Substitutions in a helical minibinder against a Sel1 repeat protein

The target, a Sel1 repeat family protein from Burkholderiales: MLLSSGMEDEAIKMTRKAAIRGSLAAQVRLARFGEAAGISHEESDRIVDQAEVEIHEDDATAHWALWGAYDLLLGSCEYEERSRRCLAHLEAFARITGDPQAVFAVGVNYAYGRIGVESSIEQAVDWFYCAAALGHPEAMRAIRKVRNA

The starting design, a 73-residue minibinder: MNEETKELLKKIVEKIRENADGINMEELVKEIRKDMRKLAMSIGSFSDYQEVRKEIDKAFKEFKAKLEERKKK

Predicted complex (target, then binder):
Amino acid sequence: MLLSSGMEDEAIKMTRKAAIRGSLAAQVRLARFGEAAGISHEESDRIVDQAEVEIHEDDATAHWALWGAYDLLLGSCEYEERSRRCLAHLEAFARITGDPQAVFAVGVNYAYGRIGVESSIEQAVDWFYCAAALGHPEAMRAIRKVRNA
Amino acid sequence: MNEETKELLKKIVEKIRENADGINMEELVKEIRKDMRKLAMSIGSFSDYQEVRKEIDKAFKEFKAKLEERKKK
């Protein structure tokens, strides 16, 4: 998710239009822009909190947006819960879309663990095999790395 | 990984480590939020993102471990 220098205002404008039309993903993306979009930290947290309640389990773009929001430490929950939700939304996105890079990223998270989610070599290997089957170029090397550590 | 991302990552990790004796987790989050946003905007690839995330999580794990040890005394 790269933003080119000089295009941020246009990205915010388009995101605001989509958010007004009801896109949950766009509302969360707007909260991630924060003060650049005229949104305080407190309002960003409220937007993320509401999106967590409202999200439909099949809304892949909202899962992706929430993954990014929790990665930026938004939301009013404690860090451990943010960390768990971050991975849970990435997993949901990966399961819905089959995106090889997202599937691989879930595997990486289980390989080293994160606060609130204990590492699991077994789960990491399972996710990496899925990523390999989907064509991810680093997945087999990642399996060898975690088994030899 | 470009130089801006490396410098921001280093700054954030140093803040996490420097604050391990003085503040709680949510105070730390407030201290680094601005830099986290800048860091996220500087990242040029998903591979770089994964490396950045690993380093930040490692620093948070260390912070939490030190915080828990302080509470046991």

The binder met the target with two helices. Helix 2 lay against the target's Leu73, Tyr79 and Arg82, while helix 3 ran past its Trp67, Asp71 and Tyr112 to the loop ending at Ile115. All structures and outcomes here were computed, not measured. Each variant was made from, and compared with, the current lead, initially the starting design.

1. Y49D + K54V. In helix 3, Tyr49 lay against target Trp67 and hydrogen-bonded to Asp71, while Lys54 touched target Tyr112. The variant was predicted to be beneficial and became the current lead. Val54 kept the Tyr112 contact, and binder Phe46 reached target Trp64. Asp49 gave up the ring's contacts and put negative charge near Asp71, so any gain seemed likelier to come from valine's nonpolar fit, though the substitutions were not separated.

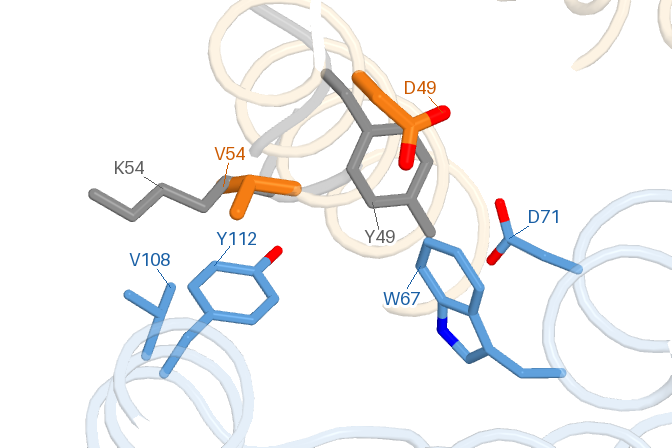
Y49D + K54V near target Trp67, Asp71 and Tyr112, with old side chains in gray, new ones in orange and target residues in blue. Only one of the repeated predictions is pictured each time, with dashes for its possible hydrogen bonds; only those that persist from model to model count as bonds in the text.

2. D57P. Asp57, within helix 3, rested against target Arg114. The substitution was predicted to be strongly deleterious, and no reliable binding arrangement emerged. Proline lacks a backbone amide hydrogen and probably distorted the helix.

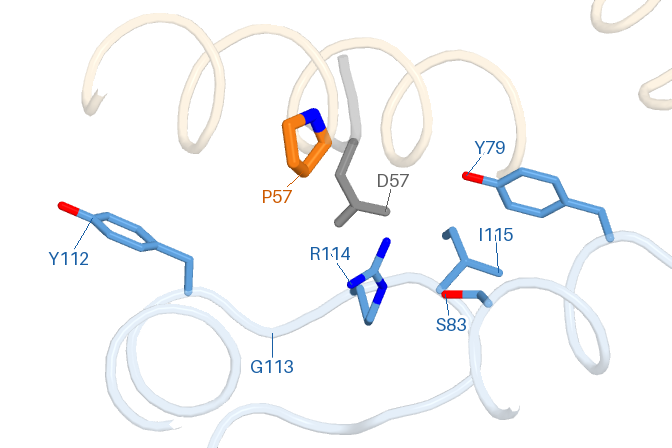
D57P with target Tyr79 and Tyr112 through Ile115.

3. E26K + Q50E. Glu26 in helix 2 formed a salt bridge with target Arg82 and a hydrogen bond to the Tyr79 backbone; Gln50 in helix 3 touched target Ala105. This pair came out far behind in the prediction. Lys26 held no lasting contact, and Glu50 lay against target Val108. Both the broken ion pair and a charge on a nonpolar surface were plausible costs.

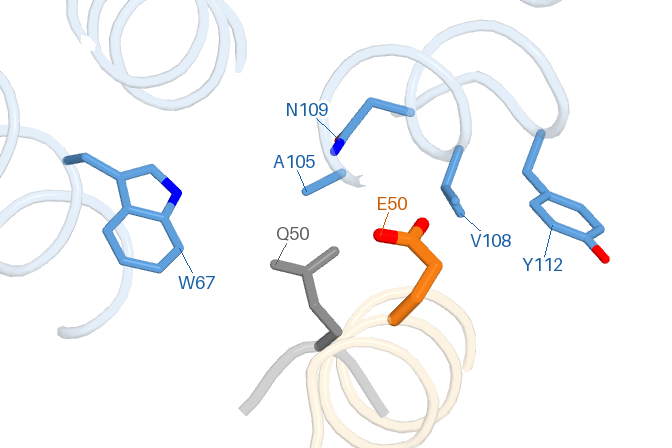
Q50E with target Ala105, Val108 and Tyr112.

4. G44S + K58E. Gly44, in the loop before helix 3, had no persistent target contact, and Lys58 only grazed target Tyr112. The variant was predicted to be deleterious. Neither new residue engaged the target, so the contacts offered little explanation.

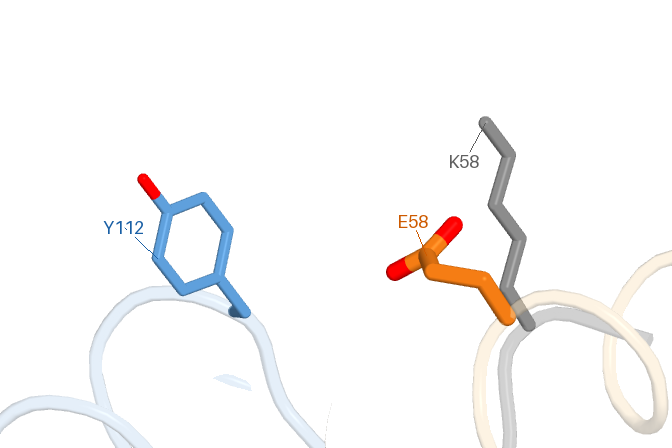
K58E beside target Tyr112.

5. E4K. Glu4 sat in helix 1, outside the interface. Reversing its charge was predicted to be neutral, and the current lead stood. Lys4 also stayed clear of the target, and two contacts lost elsewhere carried no apparent cost.

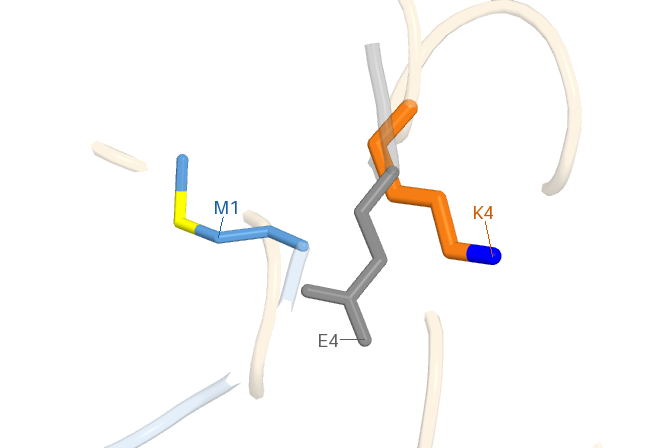
E4K with target Met1.

6. K64R. Lys64, late in helix 3, leaned on target Ile115. The variant came out about level in the prediction and was not kept. Arg64 made the same contact, suggesting that either long, basic side chain served.

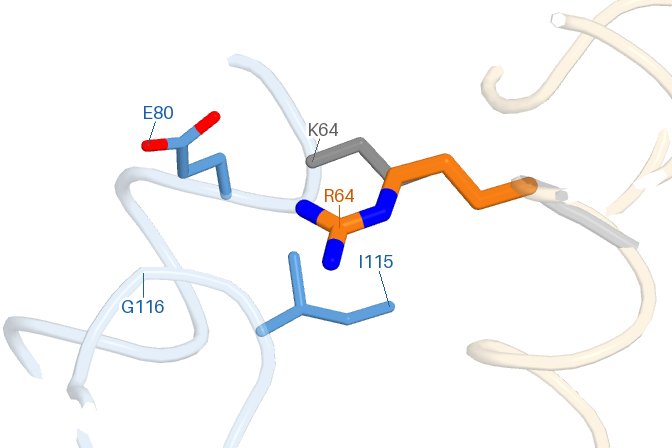
K64R with target Glu80 and Ile115.

7. M41F + F46A + K61R. Met41 in helix 2 touched target Glu8 and Phe33. In helix 3, Phe46 nestled among target Trp64, Trp67, Gln101 and Ala105, and Lys61 hydrogen-bonded to the backbone of target Tyr112 and Gly113. The combination came out behind in the prediction. Phe41 retained Phe33 and Arg61 kept both hydrogen bonds, but Ala46 reached only Gln101. Lost aromatic packing was the likeliest cause, though it was not tested alone.

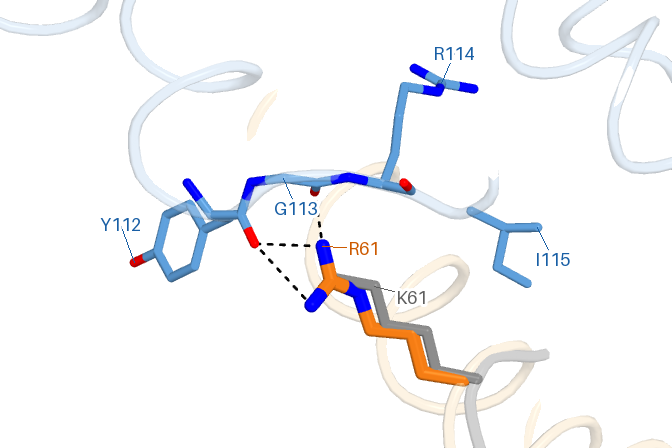
K61R with target Tyr112, Gly113, Arg114 and Ile115.

8. V29I + Q50W + F60Y. Val29 in helix 2 contacted target Leu73; in helix 3, Gln50 touched target Ala105 and Phe60 met target Leu73 and Tyr79. These substitutions were predicted to be strongly deleterious. Ile29 added Tyr79, Trp50 lay on target Val108 and Tyr112, and Tyr60 exchanged Leu73 for Ile115. Binder Lys61 lost its hydrogen bond to Tyr112. Three larger side chains may have prevented the helices from seating properly.

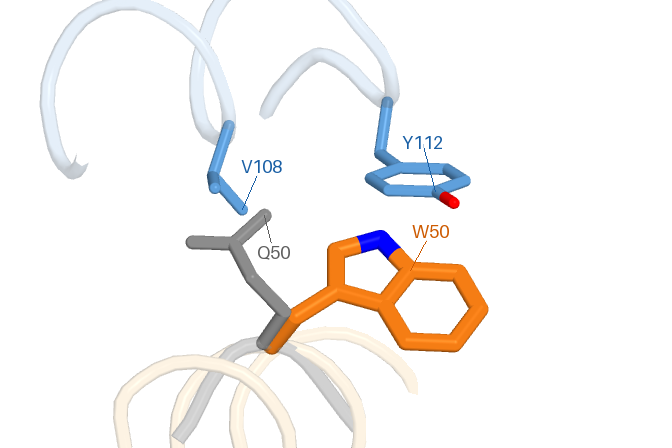
Q50W with target Val108 and Tyr112, the old binder superimposed on the new pose.

9. M41Q + Q50L + F60M. Met41 lay on target Glu8 and Phe33, Gln50 on Ala105, and Phe60 on Leu73 and Tyr79. The variant came out ahead in the prediction and became the current lead. Gln41 had no stable contact and Met60 kept only Tyr79, but Leu50 spread across target Phe104, Ala105 and Val108. Leucine's fit to this nonpolar patch was a plausible, unproven source of the gain.

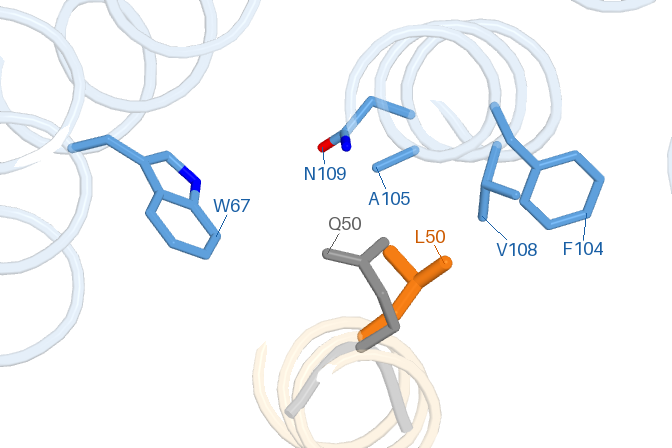
Q50L with target Phe104, Ala105 and Val108.

10. E26P + R37V + R53K. Glu26 paired with target Arg82, and Arg37 in helix 2 hydrogen-bonded to the target's Arg32 backbone. Arg53 in helix 3 lay on target Trp67 and formed a salt bridge with Asp71. The set was predicted to be strongly deleterious. The binder shifted, Pro26 lost contact, Val37 merely brushed target Leu72, and Lys53 kept only the salt bridge. Weakening several anchors at once probably explained the result.

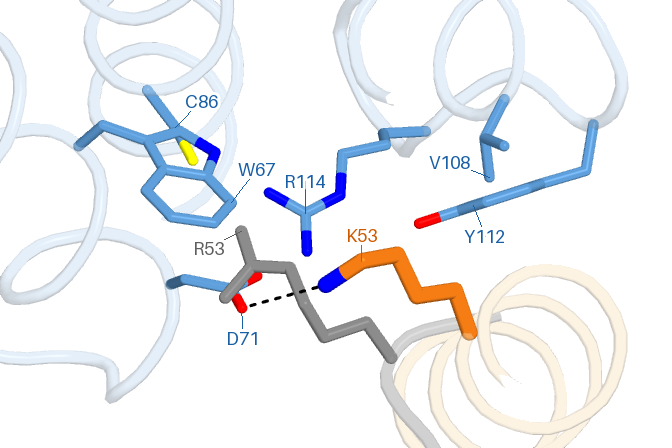
R53K with target Trp67, Asp71 and Arg114.

11. V29A + G44T. Val29 rested on target Leu73, while Gly44 made no lasting contact. The prediction was neutral, leaving the current lead in place. Ala29 only skimmed target Leu73, Tyr79 and Arg82, and Thr44 stayed free. Valine's full bulk appeared dispensable, as did glycine in the loop.

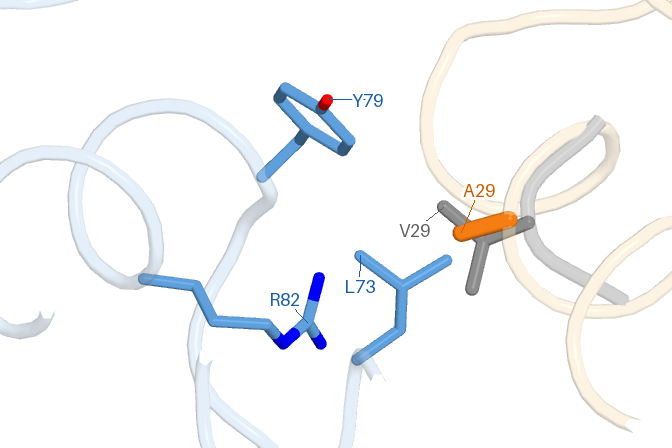
V29A with target Leu73, Tyr79 and Arg82.

12. E26Y + V29L + R33L. Along helix 2, Glu26 paired with target Arg82, Val29 touched Leu73, and Arg33 bound Asp45 and the Leu73 backbone. The variant came out far behind in the prediction, with no dependable placement on the target. Tyrosine and leucine could not form the two salt bridges, a likely reason for the loss.

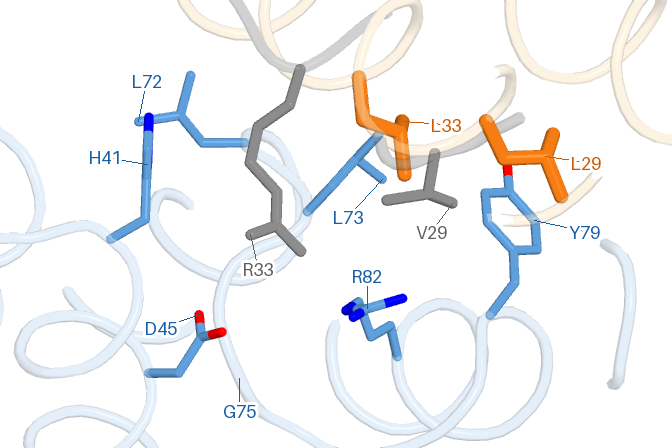
R33L + V29L with target Asp45, Leu73 and Arg82, the variant overlaid on the earlier design's pose.

13. V29S + R37Q + K61H. Val29 touched target Leu73, Arg37 bonded to the target's Arg32 backbone, and Lys61 to that of Tyr112 and Gly113. Together the substitutions were predicted to be strongly deleterious. All three new residues made only glancing contacts. Glutamine and histidine were probably too short to maintain the hydrogen bonds, and serine was a poor match for leucine.

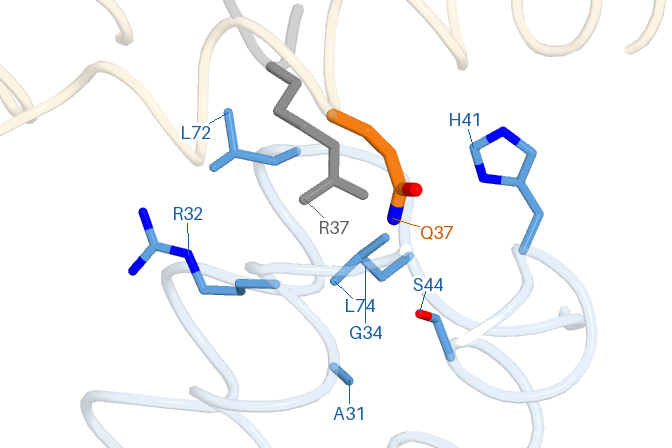
R37Q with target Arg32, His41 and Leu72.

14. I32L. Ile32 in helix 2 sat against target Leu73. Its isomer was predicted to be neutral and was not adopted. Leu32 preserved the contact, so side-chain branching seemed to matter little.

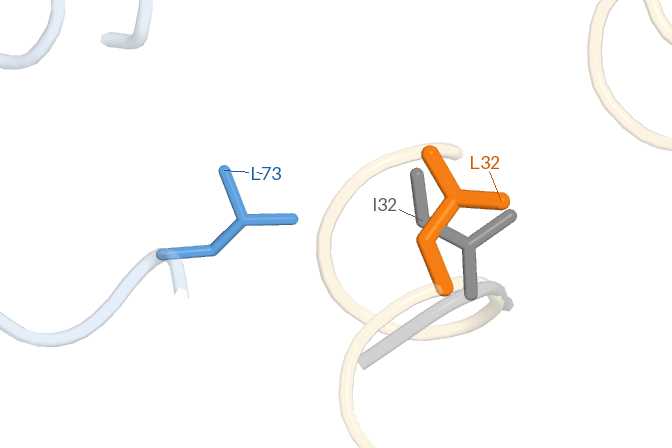
I32L beside target Leu73.

15. D49Y. Asp49 lay close to the like charge of target Asp71. Restoring tyrosine was predicted to be beneficial, and this variant became the current lead. Tyr49 again covered target Trp67 and hydrogen-bonded to Asp71, although binder Leu50 and Arg53 lost some packing. Replacing repulsion with a hydrogen bond and aromatic contact probably accounted for the gain, which suggested that variant 1 had advanced despite its aspartate.

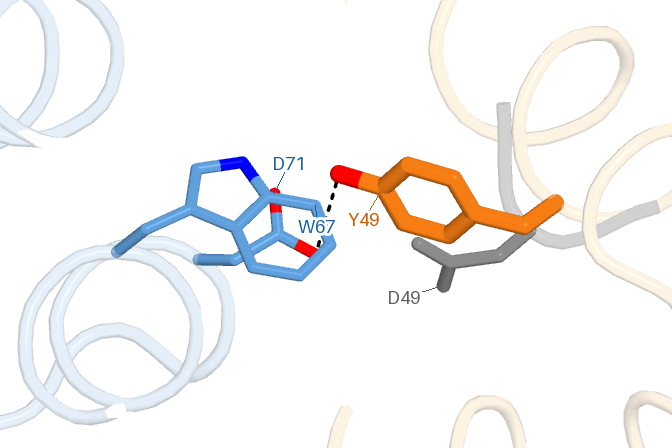
D49Y with target Trp67 and Asp71.

16. E4K. Glu4 in helix 1 still had no partner on the target. In this background the substitution came out about even in the prediction and was set aside. Lys4 likewise touched nothing on the target.

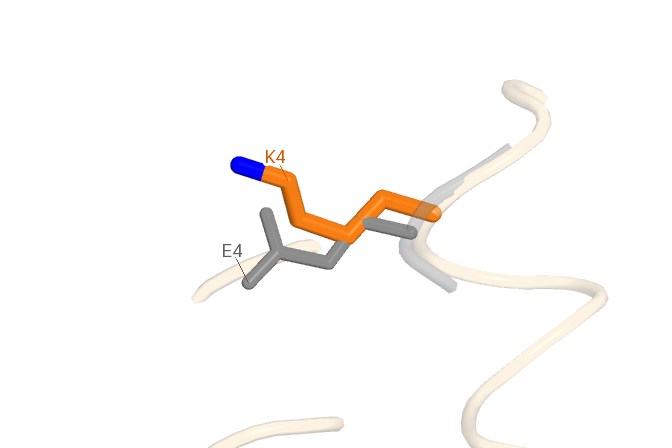
E4K, with no target residue near enough to be drawn.

17. D57G. Asp57 lightly touched target Tyr79, Gly113 and Arg114. Glycine came out behind in the prediction. It made no lasting contact and may have loosened helix 3. Like proline, it is a poor helix former, although its predicted penalty was smaller.

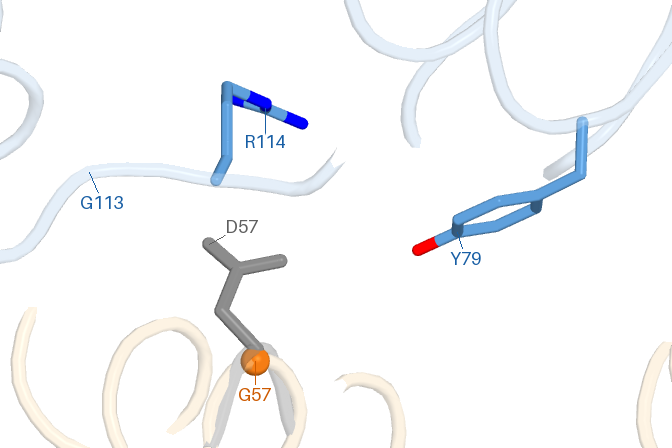
D57G with target Tyr79, Gly113 and Arg114.

18. K30L + K34E + I43A. Lys30 and Lys34 in helix 2 and Ile43 in the following loop all lacked persistent target contacts. The variant was predicted to be beneficial and became the current lead. Only Leu30 reached the target, settling on His41. Nearby, binder Arg33 gained a salt bridge to target Asp45 and contact with Leu74, and binder Met36 met target Leu72. Helix 2 appeared better seated, though no single substitution could be credited.

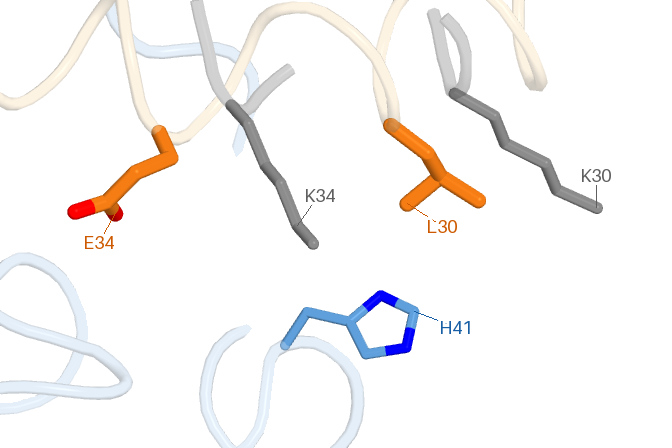
K30L + K34E with target His41.

19. V29D + L30Y + R33K. Val29 lay on target Leu73 and Tyr79, Leu30 on His41, and Arg33 bound Asp45 and the Leu73 backbone. This combination came out far behind in the prediction. Lys33 kept both polar interactions, but Tyr30 lost His41, and Asp29 paired with target Arg82 while binder Glu26 lost that partner. The new salt bridge seemed merely to replace an old one, at the expense of nonpolar packing.

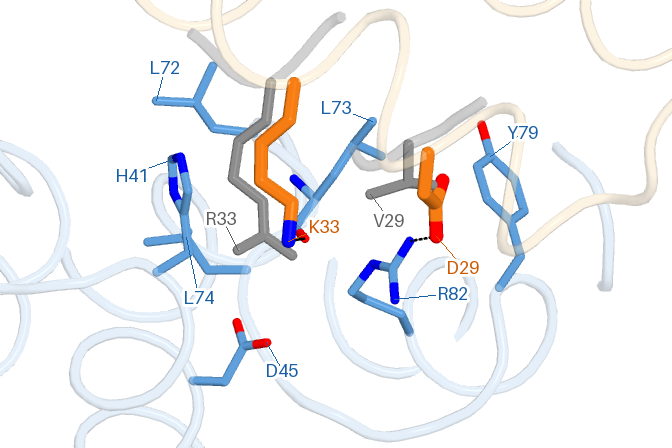
R33K + V29D with target Asp45, Leu73, Tyr79 and Arg82.

Variant 18 was the best design overall. It carried K30L + K34E + M41Q + I43A + Q50L + K54V + F60M and came out far ahead of the start in the prediction, with a confidently modelled interface.

Its sequence: MNEETKELLKKIVEKIRENADGINMEELVLEIREDMRKLAQSAGSFSDYLEVRVEIDKAMKEFKAKLEERKKK

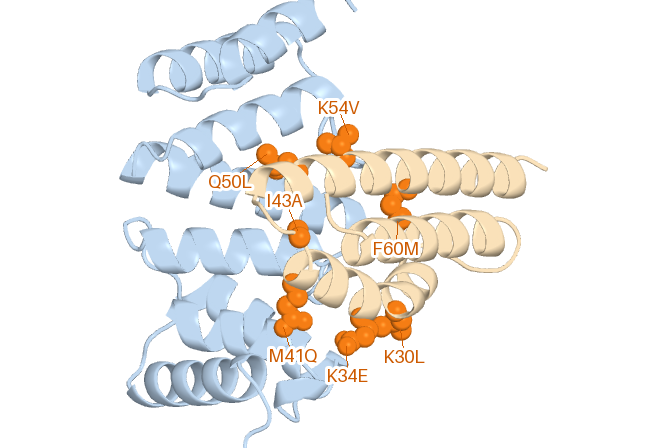
The final complex, with the target in pale blue, the binder in pale orange and side chains that differ from the start as orange spheres.

On helix 2, the predictions favored glutamate at binder position 26 facing target Arg82, and arginine at 33 for target Asp45 and the Leu73 backbone. Arginine was also retained at 37, where it finally paired with target Glu8. Nonpolar side chains belonged around target Leu73 and His41: valine or alanine at 29, leucine at 30, and isoleucine or leucine at 32.

On helix 3, they favored phenylalanine at 46 against the target's tryptophans, tyrosine at 49 and arginine at 53 for target Asp71, and leucine at 50 on target Phe104 and Ala105. Valine at 54 and methionine at 60 suited target Tyr112 and Tyr79, respectively. A long, basic residue at 61 reached the backbone of the target's loop, and either lysine or arginine served at 64.

The predictions disfavored proline or glycine at 57, aspartate at 49, and combinations that removed Glu26, shortened the backbone-binding side chains, placed an acid at 29 or 50, or enlarged several packed residues together. Evidence was clearest at positions 49 and 57, where single substitutions changed the outcome; most other preferences were inferred from substitutions made in groups.